# An antibody Fv at the surface of an EthD domain

The starting design is an antibody Fv set against a largely helical face of an EthD domain-containing protein from Sandarakinorhabdus.

Target: MAMAKLVVTYPADPGATFDRDYYVKVHLPLCQQHFGPAGMTGGEALFPLADDSPFLCLGILSFTDPAAIGAAMAVPGVGEVFADIANFTSVQPTATAMA

Starting Fv: VH: EVQLVQSGAEVKKPGESLKISCKGSGYDFTHQIIGWVRQMPGKGLEWMGIIIFSVGRSRYSPSFQGQVTISADKSISTAYLQWSSLKASDTAMYYCARLEFLGMTFVFDIWGQGTMVTVSS VL: DIQMTQSPSTLSASVGDRVTITCRASQSIGSNLAWYQQRPGKAPKLLIYKASNLHSGVPSRFSGSGSGTEFTLTISSLQPDDFATYYCQHSKQYQPSFTFGQGTKVEIK

Here is the predicted structure of the unmutated complex.
């Protein structure tokens, strides 16, 4: 029962945009829809309190175990999750598996 | 068998509107991102935009932003490309194609047969 | 924006010839390149993704190589069905954003 998280980092590049409402109301539910069968148990967004943050957002996707993260990347709908990123941000995120 | 079937050829006049369709069959929507590609007579391929069926959102190539509307009706597995006012320069073959996520990139793995659109006075 | 330039524009060859088509990117694109075949009057068909991976059902006479800014598509022994136009295509990693090369027409000599 080694729970795991996929921490998705959205950098605050010059001129970058991030639609917080879309991310929370549309994108995270899309992640749950596609990754839930592979073991995603929840998602949350953290937004900076200060204007000078190096990040626009930290997305935290929780999984039942580390192997579930790999399984999520192989689900049939993974392409839709990645394609949706351009609908809420101008930046390319990075993702790190953490326990 | 997975197929994309497009609506038939169109002959139109400048200023008229047009909506062409692309219907998927033989699969269960595991790859529900449809792109549109233009090929002008004797020319190469140009990406126009995509539609993500599950969220109903379109993204456009900069050259086509504001020039066309891409939409979908996921209940009938159909994507659309439409013009509010056609120009003679819109004369071209229009392909729809399914996007597949391979090697951490998107490719066009299944293509429709094409819809020829002719716009002339 | 990234530009994709193919060479040659047109190539004449005979059945059995080894054919090499080049695609050059204006900036490094890693291995984020695909190749398509379009026979006259037909829709394009995916051949190669991620520079070197054969798509399902593509004959082994097709191969792709390269990374960075220089890429090649090779047909080891040209067959009658291979007379077609070939397009390279860049796609950003994780993003549905695309640029096609202008095409290379392979004609019968």
């Amino acid at each position: 029962m080694a729970m795991a998280k996929l921490v998705v980092t959205y950098p605050a590049d010059p001129g970058a945009t991030f639609d917080r409402d879309y991310y929370v109301k549309v994108h995270l539910p899309l992640c749950q829809q596609h990754f839930g069968p592979a073991g995603m148990t929840g998602g949350e967004a953290l937004f900076p309190l200060a204007d000078d943050s190096p990040f626009l957002c930290l997305g935290i996707l929780s999984f039942t175990d580390p192997a579930a993260i790999g399984a999520a990347m192989a689900v049939p709908g993974v392409g839709e999750v990645f394609a949706d990123i351009a609908n809420f941000t101008s930046v390319q995120p990075t993702a790190t598996a953490m326990a | 068998e997975v197929q994309l079937v497009q609506s038939g050829a169109e002959v139109k006049k400048p200023g008229e509107s047009l909506k062409i369709s692309c219907k998927g069959s033989g699969y269960d929507f595991t790859h529900q991102i449809i792109g549109w590609v233009r090929q002008m007579p004797g020319k190469g391929l140009e990406w126009m935009g995509i539609i993500i069926f599950s969220v109903g959102r379109s993204r456009y190539s900069p050259s086509f932003q504001g020039q066309v509307t891409i939409s979908a009706d996921k209940s009938i597995s159909t994507a659309y490309l439409q013009w509010s006012s056609l120009k003679a320069s819109d004369t071209a073959m229009y392909y729809c194609a399914r996007l597949e996520f391979l090697g951490m990139t998107f490719v066009f793995d299944i293509w429709g047969q094409g819809t020829m659109v002719t716009v002339s006075s | 924006d990234i530009q994709m330039t193919q060479s040659p524009s047109t190539l004449s060859a005979s059945v059995g010839d080894r054919v090499t088509i080049t695609c050059r990117a204006s900036q490094s694109i890693g291995s984020n390149l695909a190749w398509y075949q379009q026979r006259p009057g037909k829709a394009p068909k995916l051949l190669i993704y991620k520079a070197s991976n054969l798509h399902s059902g593509v004959p082994s006479r097709f191969s792709g190589s390269g990374s960075g800014t220089e890429f090649t598509l090779t047909i080891s022994s040209l067959q009658p069905d291979d007379f077609a136009t070939y397009y390279c295509q860049h796609s950003k990693q994780y993003q549905p954003s695309f640029t096609f090369g202008q095409g290379t027409k392979v004609e019968i000599k």

Heavy-chain CDR-H1 and CDR-H2 gather around target E80, CDR-H3 covers target G79, F82 and A83, and light-chain CDR-L3 reaches target Q92. Numbering is sequential along each chain.

All structures and binding outcomes are computational predictions, untested by experiment. Each mutant is compared with its parent sequence, the best design up to that point.

## The end of CDR-H2

Heavy-chain R59A shortens an arginine that rests against target A86. Computed binding goes down. Alanine still meets A86, but heavy-chain S54 loses its backbone hydrogen bond to target E80 and heavy-chain R57 leaves target N87. The long side chain may help position the loop.

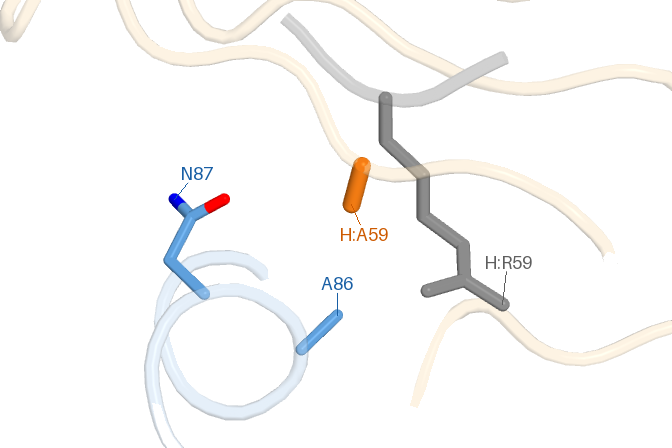
Heavy-chain R59A beside target A86 and N87, with the old side chain gray, the new one orange and target residues blue. Throughout, dashed lines are the polar contacts of just the one model drawn; only those that persist from model to model count as bonds in the text.

Heavy-chain S58T adds a methyl group to a serine that only grazes target N87. The predicted loss is large, and the complex cannot be modelled reliably. Branching next to the backbone may disturb the loop.

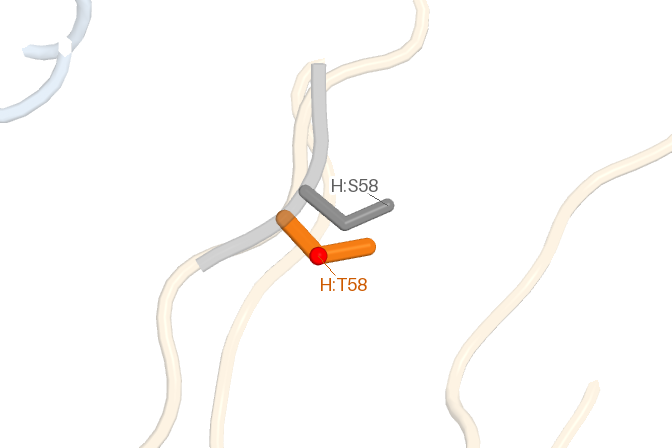
Heavy-chain S58T, with no target residue near enough to draw.

## CDR-L3 and the middle of CDR-H2

Light-chain Q95P replaces a glutamine that hydrogen-bonds to target Q92. Predicted binding is greatly improved, and this mutant becomes the parent sequence. Proline merely brushes target A86, but heavy-chain I33 and M104 gain contacts with target G79 and F82, respectively, and the heavy-chain F53 backbone bonds to target E80. Proline may stiffen CDR-L3 in a shape that seats the whole Fv better.

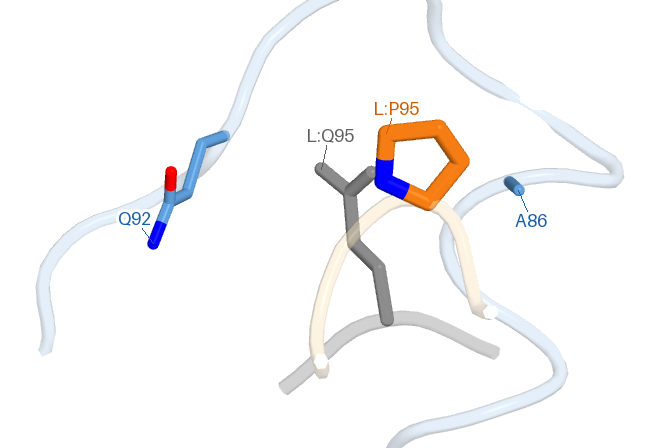
Light-chain Q95P with target A86 and Q92.

Heavy-chain V55I enlarges a valine nestled among target V26, L30 and D84. The mutation is predicted to destabilize the complex strongly. Isoleucine loses L30, and heavy-chain R57 parts from target N87, suggesting that the site has little room for an extra carbon.

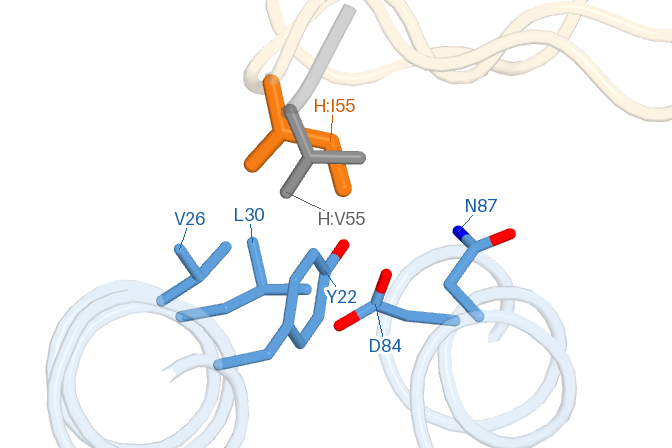
Heavy-chain V55I among target Y22, V26, L30, D84 and N87.

Light-chain Q93I makes a hydrophobic residue of a glutamine in faint contact with target F82. Computed binding goes down sharply. Isoleucine reaches target A83, while light-chain Y94 loses its contact with target A86 and its hydrogen bond to the target T89 backbone. The new packing seems to displace the neighbouring tyrosine.

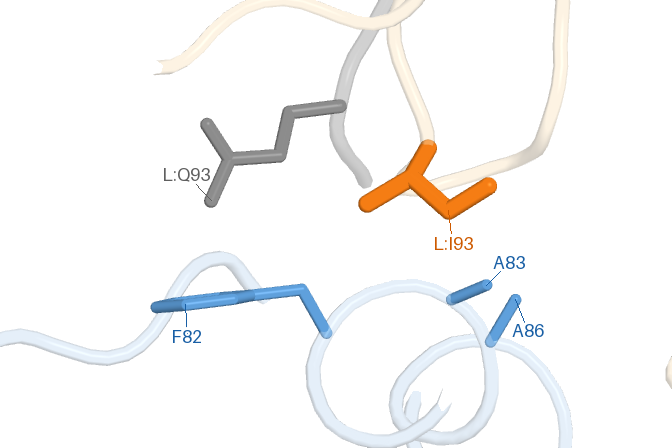
Light-chain Q93I near target F82, A83 and A86, with the parent overlaid on the mutant's pose.

## CDR-H1 and the CDR3 loops

Heavy-chain H31W/light-chain Q93V changes residues that lightly touch target G77 and F82, respectively. The pair is predicted to impair binding severely. Tryptophan lies against target H34 and E80, and valine against target F82 and A83, but light-chain Y94 loses hydrogen bonds to the target backbone at T89 and V91. This resembles light-chain Q93I, although either mutation could be responsible.

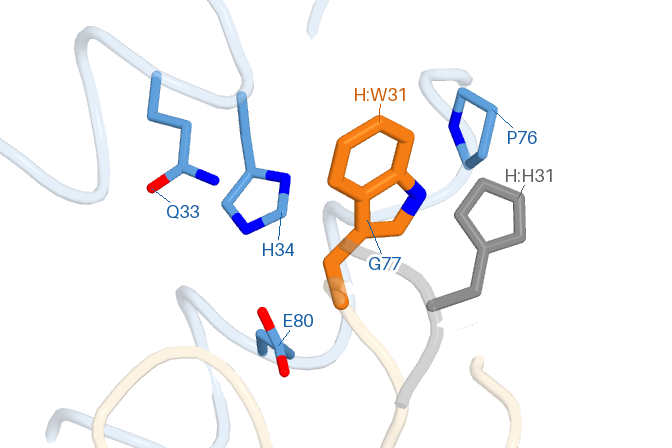
Heavy-chain H31W with target Q33, H34, P76, G77 and E80.

Heavy-chain Q32H exchanges a glutamine that scarcely reaches target E80. Computed binding goes up, and the mutation is carried forward. Histidine contacts target P76 and G77, and both it and heavy-chain E100 hydrogen-bond to the G77 backbone. Heavy-chain H31 also meets target Q33. The polar ring probably helps anchor the exposed backbone of this target loop.

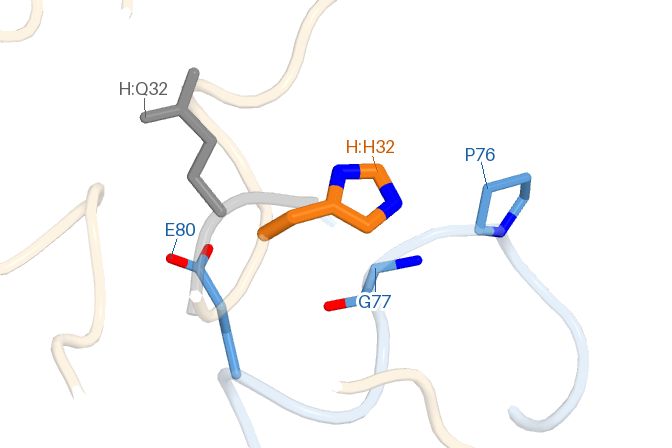
Heavy-chain Q32H beside target P76, G77 and E80.

Heavy-chain F101L removes an aromatic ring lying over target V78, G79 and F82. Predicted binding is essentially unchanged, and the parent sequence stays. Leucine covers the same residues, so hydrophobic bulk may matter more here than aromaticity.

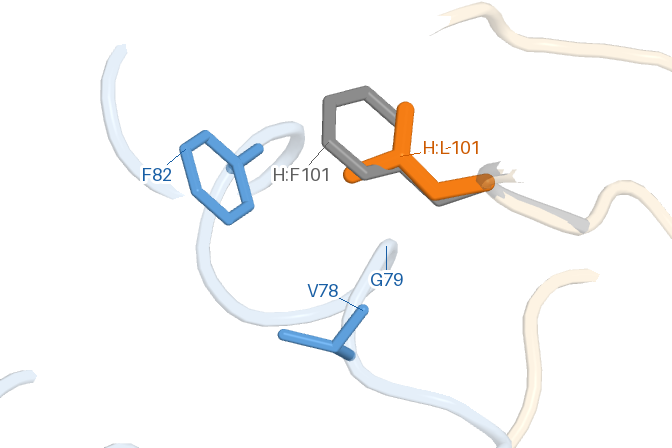
Heavy-chain F101L against target V78, G79 and F82.

## Around the target helix bearing E80 and A83

Heavy-chain I33M/R57I alters an isoleucine touching target G79 and E80 and an arginine touching target Y22 and N87. The result is a large predicted loss. Methionine trades G79 for target A83, while the new isoleucine keeps the arginine's partners. Heavy-chain H31 and H32 lose target Q33 and P76, respectively, which suggests a shifted CDR-H1, though the two mutations' effects cannot be separated.

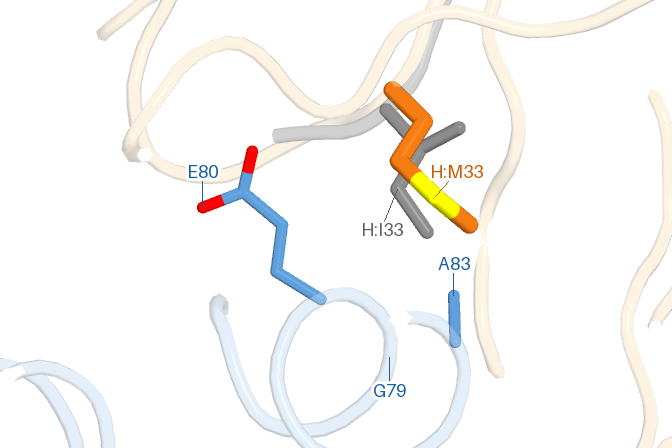
Heavy-chain I33M with target G79, E80 and A83.

Heavy-chain I52H/F106S puts polar residues in place of an isoleucine against target E80, A83 and D84 and a phenylalanine against target G79 and A83. Predicted binding is greatly reduced, and no dependable binding geometry emerges. Loss of hydrophobic cover over the helix is a plausible cause, through either mutation or both.

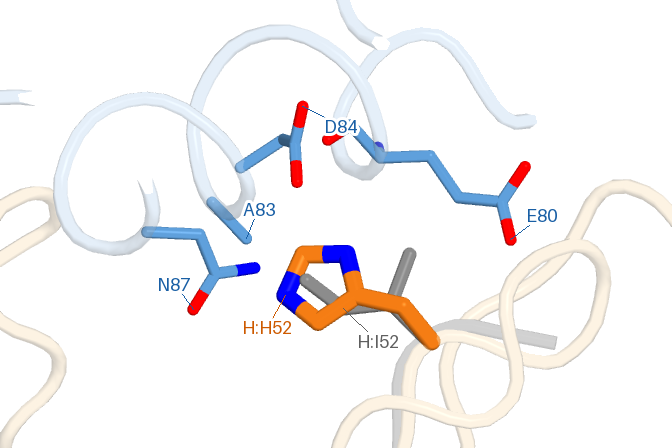
Heavy-chain I52H overlaid on the parent's pose, near target E80, A83, D84 and N87.

Light-chain Q93I is now made in the parent sequence carrying heavy-chain H32, where the glutamine still skims target F82. It is again predicted to destabilize the complex strongly. Isoleucine meets target A83 as before, but this time heavy-chain H31 loses target Q33 and heavy-chain H32 loses target P76. A branched hydrophobic residue here may tilt the Fv.

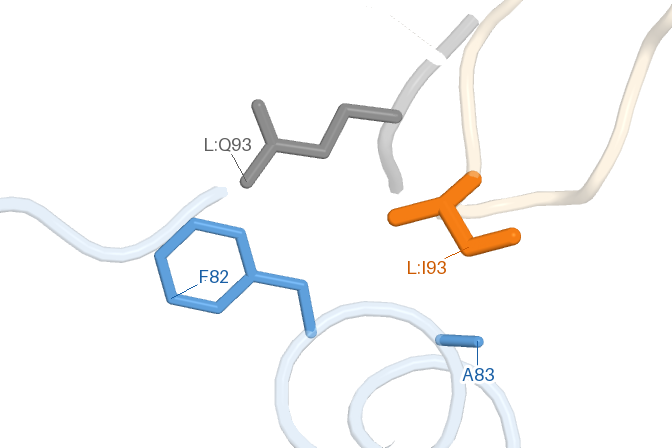
Light-chain Q93I near target F82 and A83, with the parent overlaid on the mutant's pose.

## CDR-H2 and adjoining CDR-H1

Heavy-chain S58A removes the hydroxyl from a serine with no persistent target contact. Computed binding holds about level, and the mutation is not kept. Alanine also stays clear of the target. The hydroxyl appears dispensable, which points to size or branching as threonine's earlier problem.

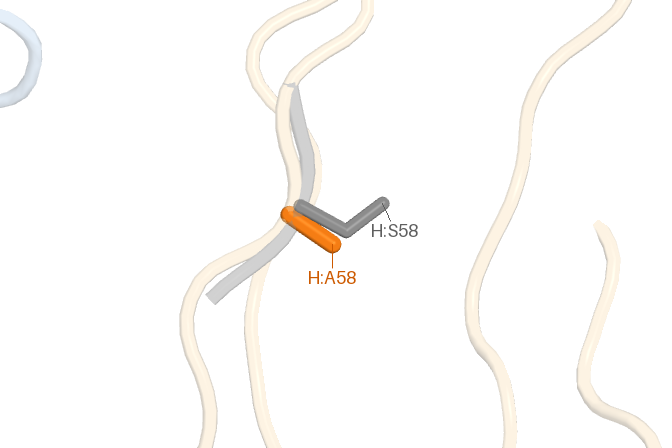
Heavy-chain S58A, with no target residue within drawing range.

Heavy-chain H32R/F53N replaces the histidine at target P76 and G77 and a phenylalanine whose backbone bonds to target E80. The pair is predicted to stabilize the complex and becomes the parent sequence. Arginine lies along P76, hydrogen-bonds to that residue's backbone, and bonds to E80 through its own backbone. Asparagine preserves the existing E80 bond. These interactions may outweigh the hydrogen bonds lost at target Q33 and G77, but neither mutation can be credited alone.

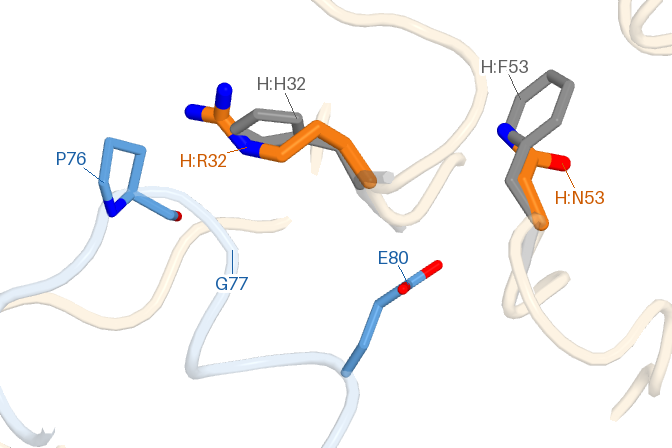
Heavy-chain H32R/F53N with target P76, G77 and E80.

Heavy-chain I52L moves the branch point of a side chain contacting target E80, A83 and D84. There is no clear predicted gain or loss, so isoleucine stays. Leucine keeps those contacts, although heavy-chain R32 loses its backbone bond to E80. Either aliphatic shape seems to fit.

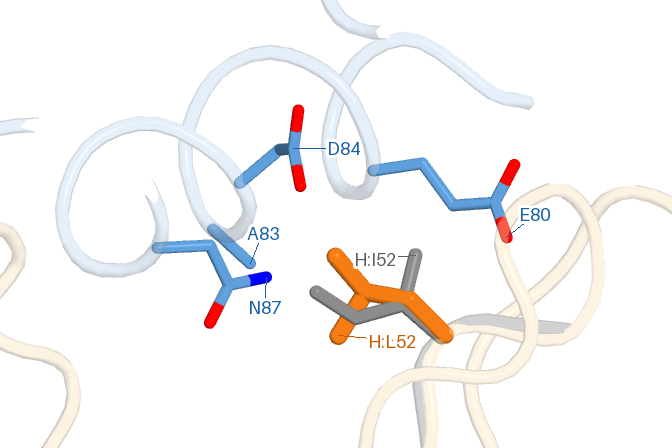
Heavy-chain I52L beside target E80, A83, D84 and N87.

## The helix end and the following target loop

Heavy-chain R57K swaps the basic residue lying against target Y22 and N87. Predicted binding is about the same, and arginine is retained. Lysine reaches both partners, suggesting that the guanidinium group is not required.

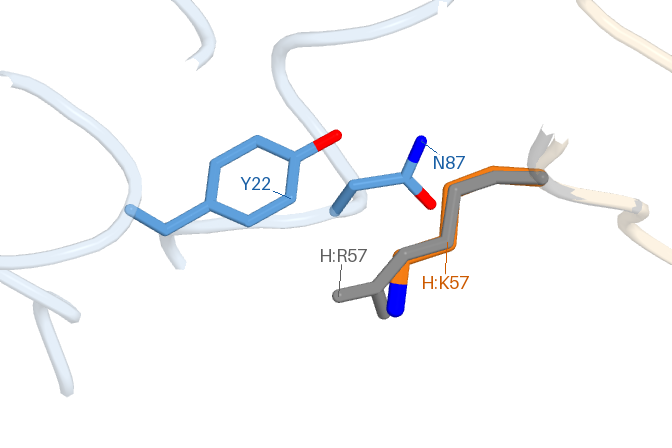
Heavy-chain R57K with target Y22 and N87.

Light-chain Y94M replaces a tyrosine that spans target I85, A86 and S90 to Q92 and hydrogen-bonds to the target backbone at T89, S90 and V91. Computed binding hardly moves, and the parent sequence stands. Methionine keeps the packing without those bonds, while heavy-chain R59 gains a hydrogen bond to target N87. Filling this surface may be the position's main contribution.

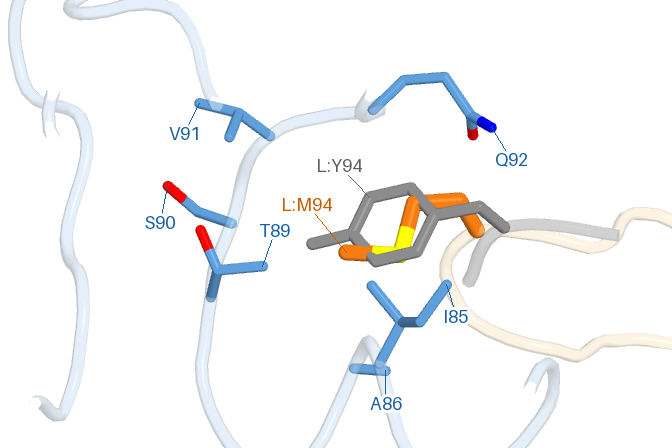
Light-chain Y94M against target I85, A86 and T89 to Q92.

## The interface as a whole

The best design carries heavy-chain Q32R/F53N and light-chain Q95P, and its predicted binding is greatly improved over the start.

Final Fv: VH: EVQLVQSGAEVKKPGESLKISCKGSGYDFTHRIIGWVRQMPGKGLEWMGIIINSVGRSRYSPSFQGQVTISADKSISTAYLQWSSLKASDTAMYYCARLEFLGMTFVFDIWGQGTMVTVSS VL: DIQMTQSPSTLSASVGDRVTITCRASQSIGSNLAWYQQRPGKAPKLLIYKASNLHSGVPSRFSGSGSGTEFTLTISSLQPDDFATYYCQHSKQYPPSFTFGQGTKVEIK

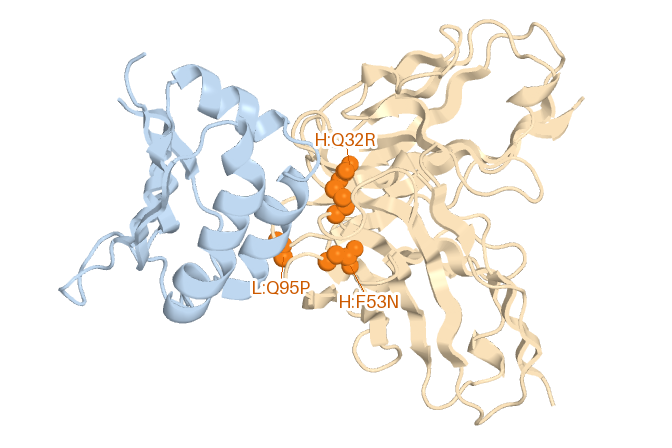
The final complex, with the target pale blue, the Fv pale orange and side chains that differ from the start as orange spheres.

The predictions favor hydrophobic cover over target V78 to D84, supplied by heavy-chain I33, I52, F101, M104 and F106, with leucine tolerated at 52 or 101. They also favor hydrogen bonds to target E80 from heavy-chain positions 32, 53 and 54, and histidine or arginine at heavy-chain 32 to engage the target backbone at P76 or G77. Long side chains suit heavy-chain 57 and 59, tyrosine or methionine suits light-chain 94, and proline is preferred at light-chain 95.

The predictions disfavor enlarging heavy-chain V55 to isoleucine, threonine at heavy-chain 58, truncation of heavy-chain R59, polar replacement of heavy-chain I52 and F106 together, and heavy-chain I33M/R57I. Branched hydrophobic residues at light-chain 93 are also best avoided, since their new contact with target A83 repeatedly comes with losses elsewhere in the modelled interface.